# Mutating a nanobody against an archaeal CBS domain protein

The target, a CBS domain-containing protein from Archaea: MSKPVITVSKDASIFEAVKLMDNHNIGDVPIVEDDKPVGIITERDILRKVVRKEIDIHNTKVTKIMTKNPVTVSHKASLLEVTRIMSKNNFRRLLVVKKKKLIGIVTAKDIITMMSA

The starting nanobody: QVQLQESGGGLVQPGGSLRLSCAASGDNFTILDMGWYRQAPGHQRELVAVKSRGGSATYTESVKGRFTISRDNARKMVYLQMNSLKPEDTAVYYCNALASRTSGNVITVYGYWGQGTQVTVSS

Computed backbone of the complex, before any changes:
């Protein structure tokens, strides 16, 4: 369905999450616990919650600044259901779960590609 | 799980040198970054140096030109050559590694820490 989902453990530092964002050129990183998505950190979170507040990125865990309970979609969800969730929440990416475990990600680009096939 | 074991710490006079070593062990993981942090009594742990799997290195400003990080990917080892040591370098030095585990289409990155090795610089 899509490229591998890059995530970080809930025990990771903010610095470790930022390195993943930079190294993989991604604007957000899901936070997982036992393969379950528990949060998400975005580049905007880094700006608002870390840089402006001068937080020590090496000694502060991602859980301190993450957005909890990220929006997910079932692996059984239809294309239409995914599209409606993305539009309603203004999301370009959605986490895909099976039995509450993260198994992938679907992007607006993926949907466009599938519709063009 | 990844386990990290440091060695090479000790007591040295100002101007002296030490070489720290860290071995990573474990299965079902790919080691990404390896590096060193340090913590002096009463201070927050601070980054010293980190080396990516691809070879790039980052140093904190206070150690540039004096410390050199190197890495042996085949043996899963990272080294810190510490030259021109100063009393301000006295700290417990911790090995740190980022490692990934792949499960299906999901890659999860974890941070791991060693137990630390003491470096003391005093006359």
């Amino acid at each position: 369905m899509s490229k591998p989902v890059i995530t970080v453990s809930k025990d990771a530092s903010i610095f470790e999450a930022v390195k993943l964002m930079d190294n993989h050129n991604i604007g957000d990183v899901p936070i997982v616990e036992d393969d379950k998505p528990v949060g998400i950190i975005t580049e905007r979170d880094i700006l608002r919650k870390v840089v402006r507040k001068e937080i020590d990125i090496h000694n502060t865990k991602v859980t301190k600044i993450m957005t909890k309970n990220p929006v997910t979609v079932s692996h059984k969800a239809s294309l239409l259901e995914v599209t409606r969730i993305m539009s309603k929440n203004n999301f370009r990416r959605l986490l895909v779960v099976k039995k509450k475990k993260l198994i992938g990600i679907v992007t607006a680009k993926d949907i466009i590609t599938m519709m063009s096939a | 799980q990844v386990q990290l074991q440091e060695s090479g710490g000790g007591l040295v006079q100002p101007g002296g040198s030490l070489r720290l070593s860290c071995a990573a062990s474990g299965d079902n993981f790919t080691i990404l970054d390896m590096g060193w942090y340090r913590q002096a009594p009463g201070h927050q742990r601070e980054l010293v140096a980190v080396k990516s799997r691809g070879g790039s290195a980052t140093y904190t400003e206070s150690v540039k030109g004096r410390f050199t990080i190197s890495r042996d990917n085949a043996r899963k080892m990272v080294y810190l050559q510490m030259n021109s040591l100063k009393p301000e370098d006295t700290a417990v030095y911790y090995c740190n590694a980022l490692a990934s585990r792949t499960s299906g289409n999901v890659i999860t990155v974890y941070g791991y820490w060693g137990q630390g090795t003491q470096v003391t610089v005093s006359s």

The site combined the target's strand at Val5 to Ser9, nearby strand residues Val32, Leu102 and Ile103, a helix carrying Glu16, Lys19 and Leu20, and a loop containing His58 and Asn59. The nanobody's CDR3 lay along the first strand, pairing backbone to backbone, while its framework met the loop. Residues are numbered sequentially along each chain, without an antibody numbering scheme.

All structures and binding effects here were predicted from computer models, and none was measured. Each mutant was built on, and compared with, the best design so far, called the baseline.

## p.Gly111Tyr

This CDR3 mutant ranked far lower than the starting design. Gly111 had only grazed the target's Glu16, and with tyrosine there the complex could not be modelled reliably. A large ring may not fit so close to the helix.

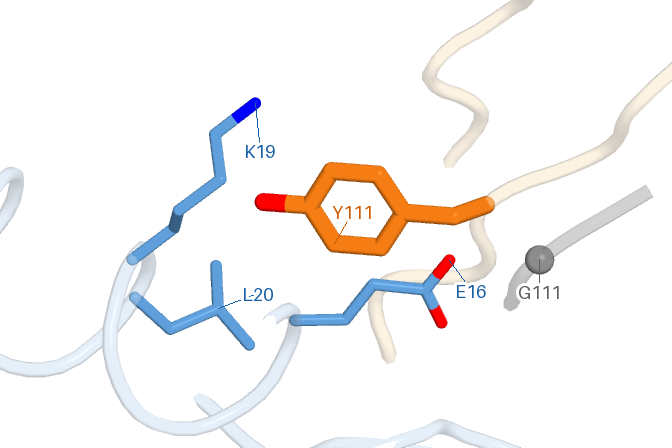
The p.Gly111Tyr mutation near target Glu16, Lys19 and Leu20, with the old side chain in gray, the new one in orange and target residues in blue. The close-ups each come from a single predicted structure, whose polar contacts are dashed; some don't hold up in repeat predictions, and the text doesn't count them.

## p.Val109Ile

The p.Val109Ile mutation was predicted to weaken binding. Val109 in CDR3 had made backbone hydrogen bonds to target Thr7 and Ser9 while resting against Leu20. Isoleucine adds just one carbon, yet it left the nanobody's placement uncertain, suggesting little spare room between strand and helix.

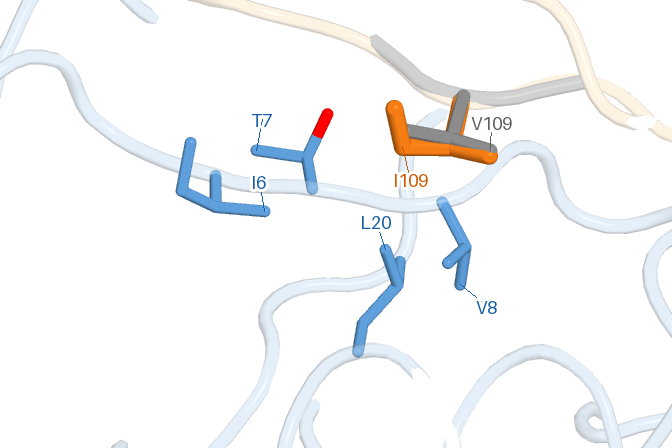
The p.Val109Ile mutation beside target Ile6, Thr7, Val8 and Leu20.

## p.Asn105Arg

With p.Asn105Arg, the ranking hardly moved. Asn105 in CDR3 had hydrogen-bonded to the backbone of target Lys3, and arginine reached the backbone of Ser2 instead. Both kept the main-chain bond to target Val5, so one peripheral contact seemed to substitute for another.

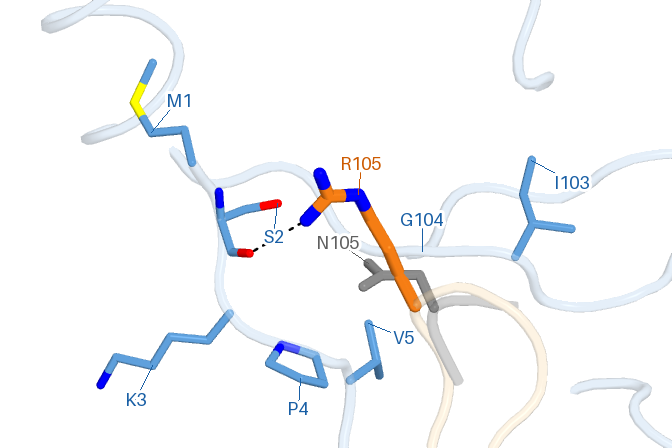
The p.Asn105Arg mutation near target Ser2, Lys3, Pro4 and Val5.

## p.Val50Ile

In CDR2, p.Val50Ile was expected to help, and the mutant became the baseline. Valine had merely brushed target Lys19, whereas isoleucine settled against Phe15. Its extra carbon probably bridged the gap to that aromatic ring, adding hydrophobic contact with the helix.

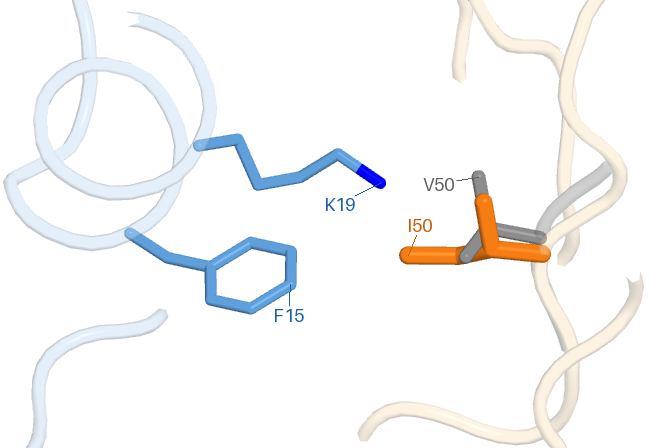
The p.Val50Ile mutation with target Phe15 and Lys19.

## p.Gly111Ser

The p.Gly111Ser mutant ranked far higher and was carried forward, along with Ile50. Serine turned glycine's faint contact with target Glu16 into a hydrogen bond. A hydroxyl is a good donor for a carboxylate, and serine presumably supplied one without the bulk of tyrosine.

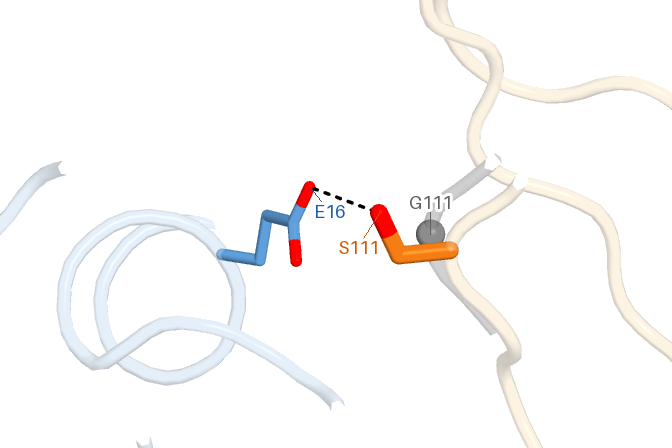
The p.Gly111Ser mutation next to target Glu16.

## p.Ile107Asn

Predicted binding was essentially unchanged by p.Ile107Asn, so Ile107 stayed. Asparagine gave up the contact with target Pro4 but still touched Ile6 and kept the backbone hydrogen bonds to Val5 and Thr7. This CDR3 position appeared to contribute mainly through its main chain.

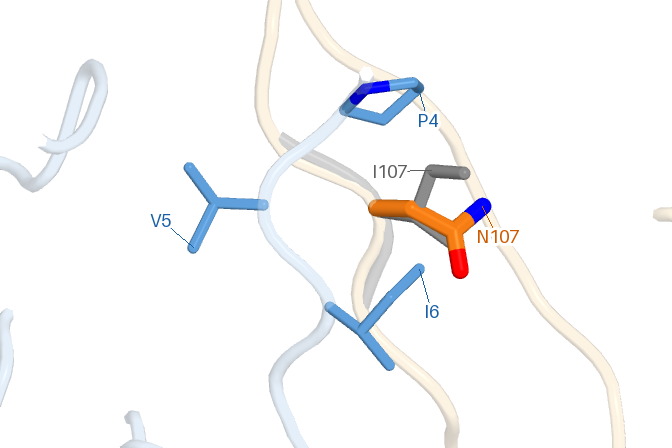
The p.Ile107Asn mutation alongside target Pro4, Val5 and Ile6.

## p.Ile50Val, p.Thr102Pro and p.Asn105Arg

Together, these three mutations were expected to hurt. Returning to Val50 removed the contact with target Phe15. Nanobody position 102 had no consistent partner as threonine or proline, and Arg105 again traded target Lys3 for Ser2. The earlier single mutants made the loss of Ile50 a likely cause, although an effect of proline on CDR3 could not be excluded.

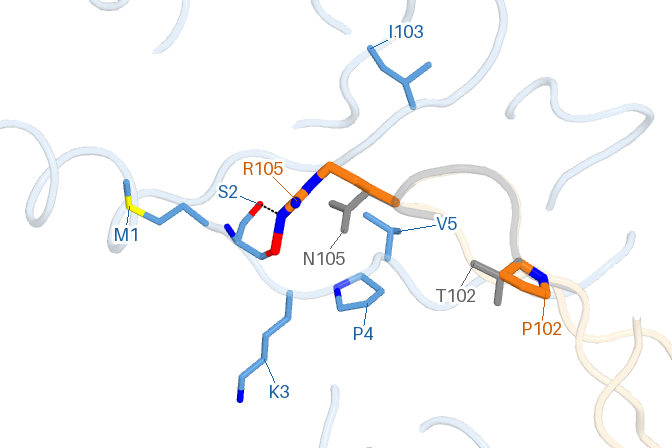
The p.Asn105Arg and p.Thr102Pro mutations, with target residues including Ser2, Lys3, Val5 and Ile103.

## p.Leu98His

Introducing p.Leu98His into CDR3 lowered the ranking. Histidine lay against target Glu16 as leucine had, and nanobody Val109 gained a contact there too. However, Ser111 lost its hydrogen bond to Glu16, Ile50 left target Phe15, and framework Gln44 left target Asn59. The polar ring may have shifted how the nanobody sat on the helix.

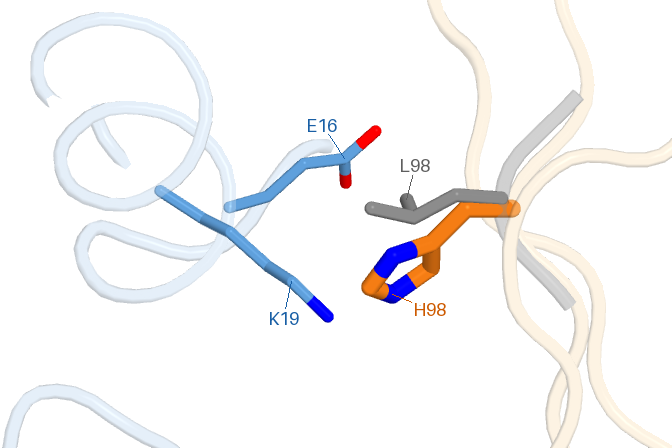
The p.Leu98His mutation near target Glu16 and Lys19.

## p.Asp33Leu, p.Thr108Val and p.Ser111Asp

This combination was predicted to weaken binding severely, and it gave no dependable model of the complex. In the baseline, Asp33 in CDR1 formed a salt bridge with target Lys19, Thr108 hydrogen-bonded to target Thr7 and touched Val32, and Ser111 bonded to target Glu16. Leucine and valine cannot make those polar side-chain contacts, and aspartate could repel Glu16. Any or all of these might have been responsible.

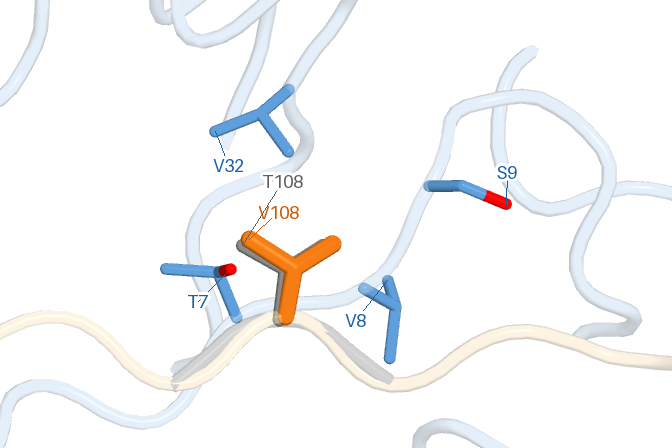
The p.Thr108Val mutation with target Thr7, Val8, Ser9 and Val32.

## p.Ser111Phe

The p.Ser111Phe mutant ranked far below the baseline. Phenylalanine removed the hydroxyl that had bonded to target Glu16, and no convincing binding arrangement emerged. Since tyrosine had fared similarly despite having a hydroxyl, ring size was the likely shared problem.

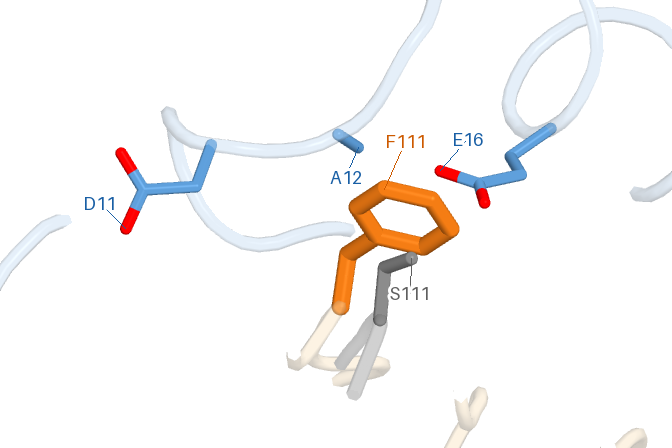
The p.Ser111Phe mutation near target Asp11, Ala12 and Glu16.

## p.Leu32Trp

In CDR1, p.Leu32Trp was expected neither to help nor to hurt, and it was not kept. Leucine had no regular contact with the target, while tryptophan reached target Leu20 and His24. The contacts did not explain why this added surface brought no gain.

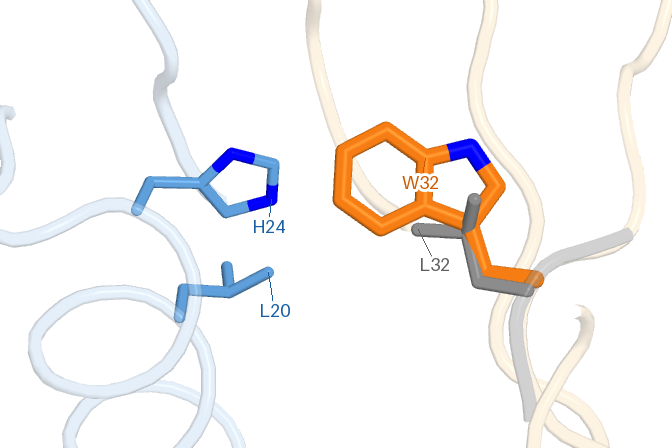
The p.Leu32Trp mutation beside target Leu20 and His24.

## p.Asn105Arg with Ile50 and Ser111 in place

On this baseline, p.Asn105Arg again ranked about level, and Asn105 remained. Arginine exchanged the bond to target Lys3 for a backbone hydrogen bond and close contact with Ser2, and it preserved the pairing with Val5. Nanobody Val106 also gained contact with target Val5, to no evident benefit.

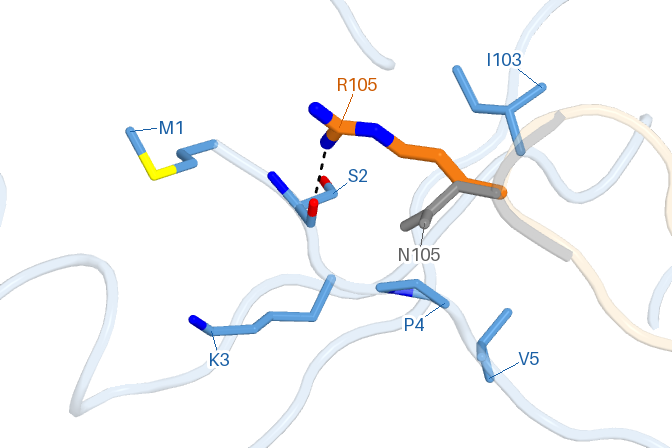
The p.Asn105Arg mutation with target Met1 through Val5 and Ile103.

## p.Asn105Tyr, p.Val109Gln and p.Ser111Tyr

A steep drop in ranking followed these three mutations. They replaced residues that had bonded to the target's Lys3 and Val5, its Thr7 and Ser9, and its Glu16, respectively, and the resulting complex was too uncertain to read contacts from. Tyr111 had already been strongly disfavored alone and could have sufficed. Glutamine also put a polar group where valine had met target Leu20, but its effect was not isolated.

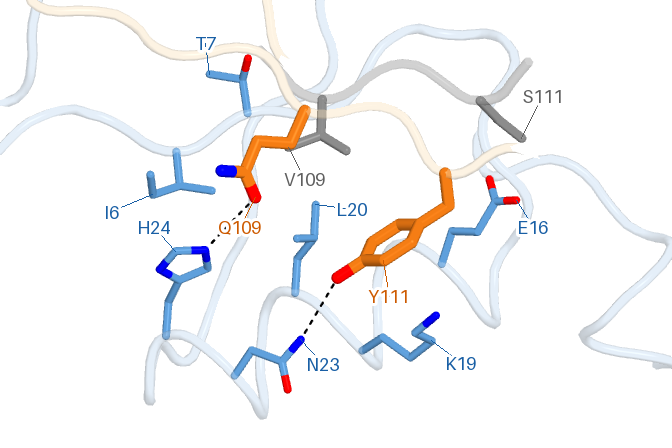
The p.Val109Gln and p.Ser111Tyr mutations, with target residues including Thr7, Glu16, Lys19 and Leu20.

## p.Leu98Thr, p.Asn105Val and p.Val106Leu

This CDR3 triple mutant was expected to hurt considerably. Thr98 kept only a trace of leucine's contact with target Glu16. Val105 retained the backbone bond to target Val5 and touched Ile103 in place of bonding to Lys3. Leu106 held on to target Leu102 but swapped Ile103 for Val5 and Asp35.

Elsewhere, nanobody Arg45, Ser103 and Thr108 gained contacts with target His58, Asp35 and Val8, respectively. Yet Asp33 lost its salt bridge to target Lys19, Tyr37 its hydrogen bond to target His58, and Gln44 its contact with target Asn59. Those losses apparently outweighed the gains, though no single mutation could be blamed.

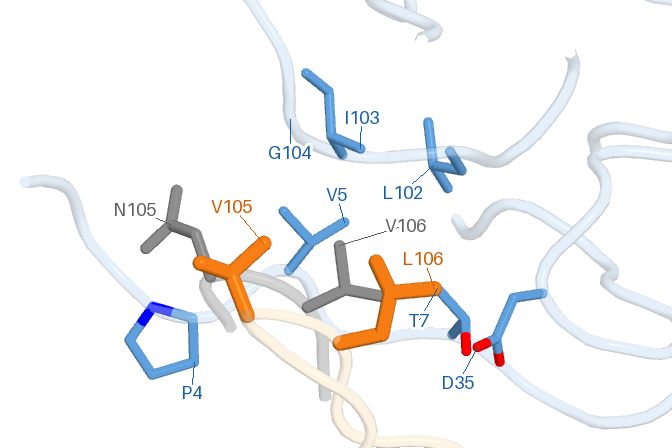
The p.Val106Leu and p.Asn105Val mutations near target Val5, Asp35, Leu102 and Ile103.

## p.Val106Ser

Weaker binding was predicted for p.Val106Ser. Valine had nestled against target Leu102 and Ile103. Serine instead hydrogen-bonded to the Leu102 backbone, and nanobody Asn105 gained a bond to the Ile103 backbone. These polar contacts seemed a poor exchange for covering a hydrophobic patch.

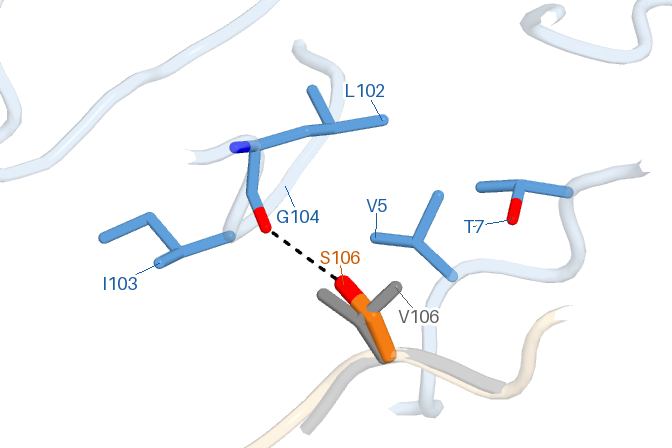
The p.Val106Ser mutation with target Val5, Thr7, Leu102 and Ile103.

## p.Ser103Arg, p.Asn105Pro and p.Val106Ile

These three mutations were predicted to strengthen binding, and all entered the baseline. Nanobody Ser103 had lacked a stable partner, but arginine lay against target Asp35, formed a salt bridge with it and hydrogen-bonded to the backbone of target Leu102. Pro105 dropped the bond to target Lys3 while keeping the backbone link to Val5, and it may have stiffened the loop. Ile106 added target Val5 to the contacts with Leu102 and Ile103. Each was a plausible contributor, but none was tried alone.

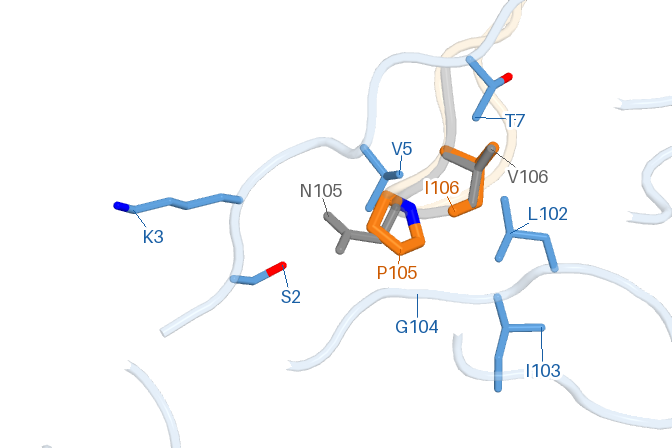
The p.Val106Ile and p.Asn105Pro mutations near target Lys3, Val5, Leu102 and Ile103.

## p.Ile106Gly

The p.Ile106Gly mutant ranked much lower. Isoleucine had covered target Val5, Leu102 and Ile103, whereas glycine only skimmed Pro4 and Val5. Nanobody Pro105 picked up target Ile103 but lost its backbone bond to Val5. Removing the side chain probably both uncovered the patch and loosened the strand pairing.

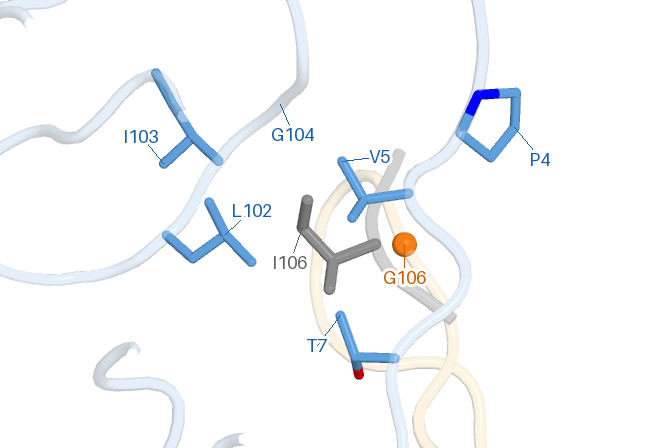
The p.Ile106Gly mutation with target Pro4, Val5, Leu102 and Ile103.

## The final design and what the target wants

The best design carried p.Val50Ile, p.Ser103Arg, p.Asn105Pro, p.Val106Ile and p.Gly111Ser. It ranked far higher than the start, and its interface was modelled with confidence.

Its sequence: QVQLQESGGGLVQPGGSLRLSCAASGDNFTILDMGWYRQAPGHQRELVAIKSRGGSATYTESVKGRFTISRDNARKMVYLQMNSLKPEDTAVYYCNALASRTRGPIITVYSYWGQGTQVTVSS

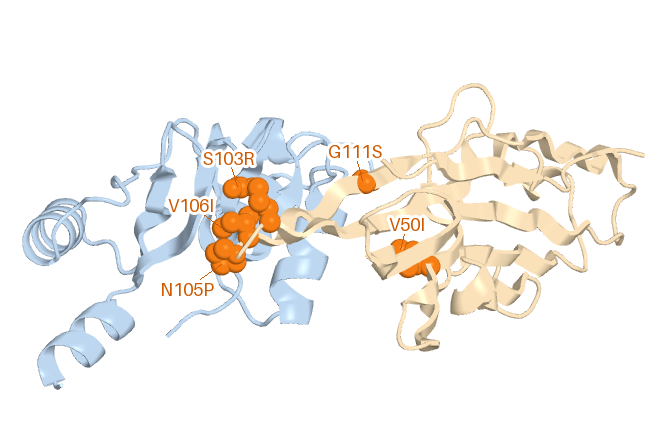
The whole final complex, with the target in pale blue, the nanobody in pale orange and side chains that differ from the start as orange spheres.

The predictions favored a CDR3 that paired with the target's Val5 to Ser9 strand through nanobody positions 105, 107 and 109. Positions 105 and 107 tolerated some side-chain change, while 109 preferred valine even to isoleucine. Position 106 suited valine or isoleucine against target Leu102 and Ile103. Arg103, facing target Asp35, was favored only as part of a combination.

Along the target's helix, the models favored a small hydrogen-bond donor, serine, at nanobody position 111 and leucine at 98, both facing Glu16, plus isoleucine at 50 to reach Phe15. Every baseline also kept nanobody Asp33 paired with target Lys19, Thr108 bonded to target Thr7, and framework Tyr37, Arg45 and Leu47 against the target's His58 and Asn59 loop.

The predictions argued against aromatic rings at 111, extra bulk at 109, histidine at 98, and serine or glycine at 106. They also gave little reason to accept new contacts at the cost of established ones.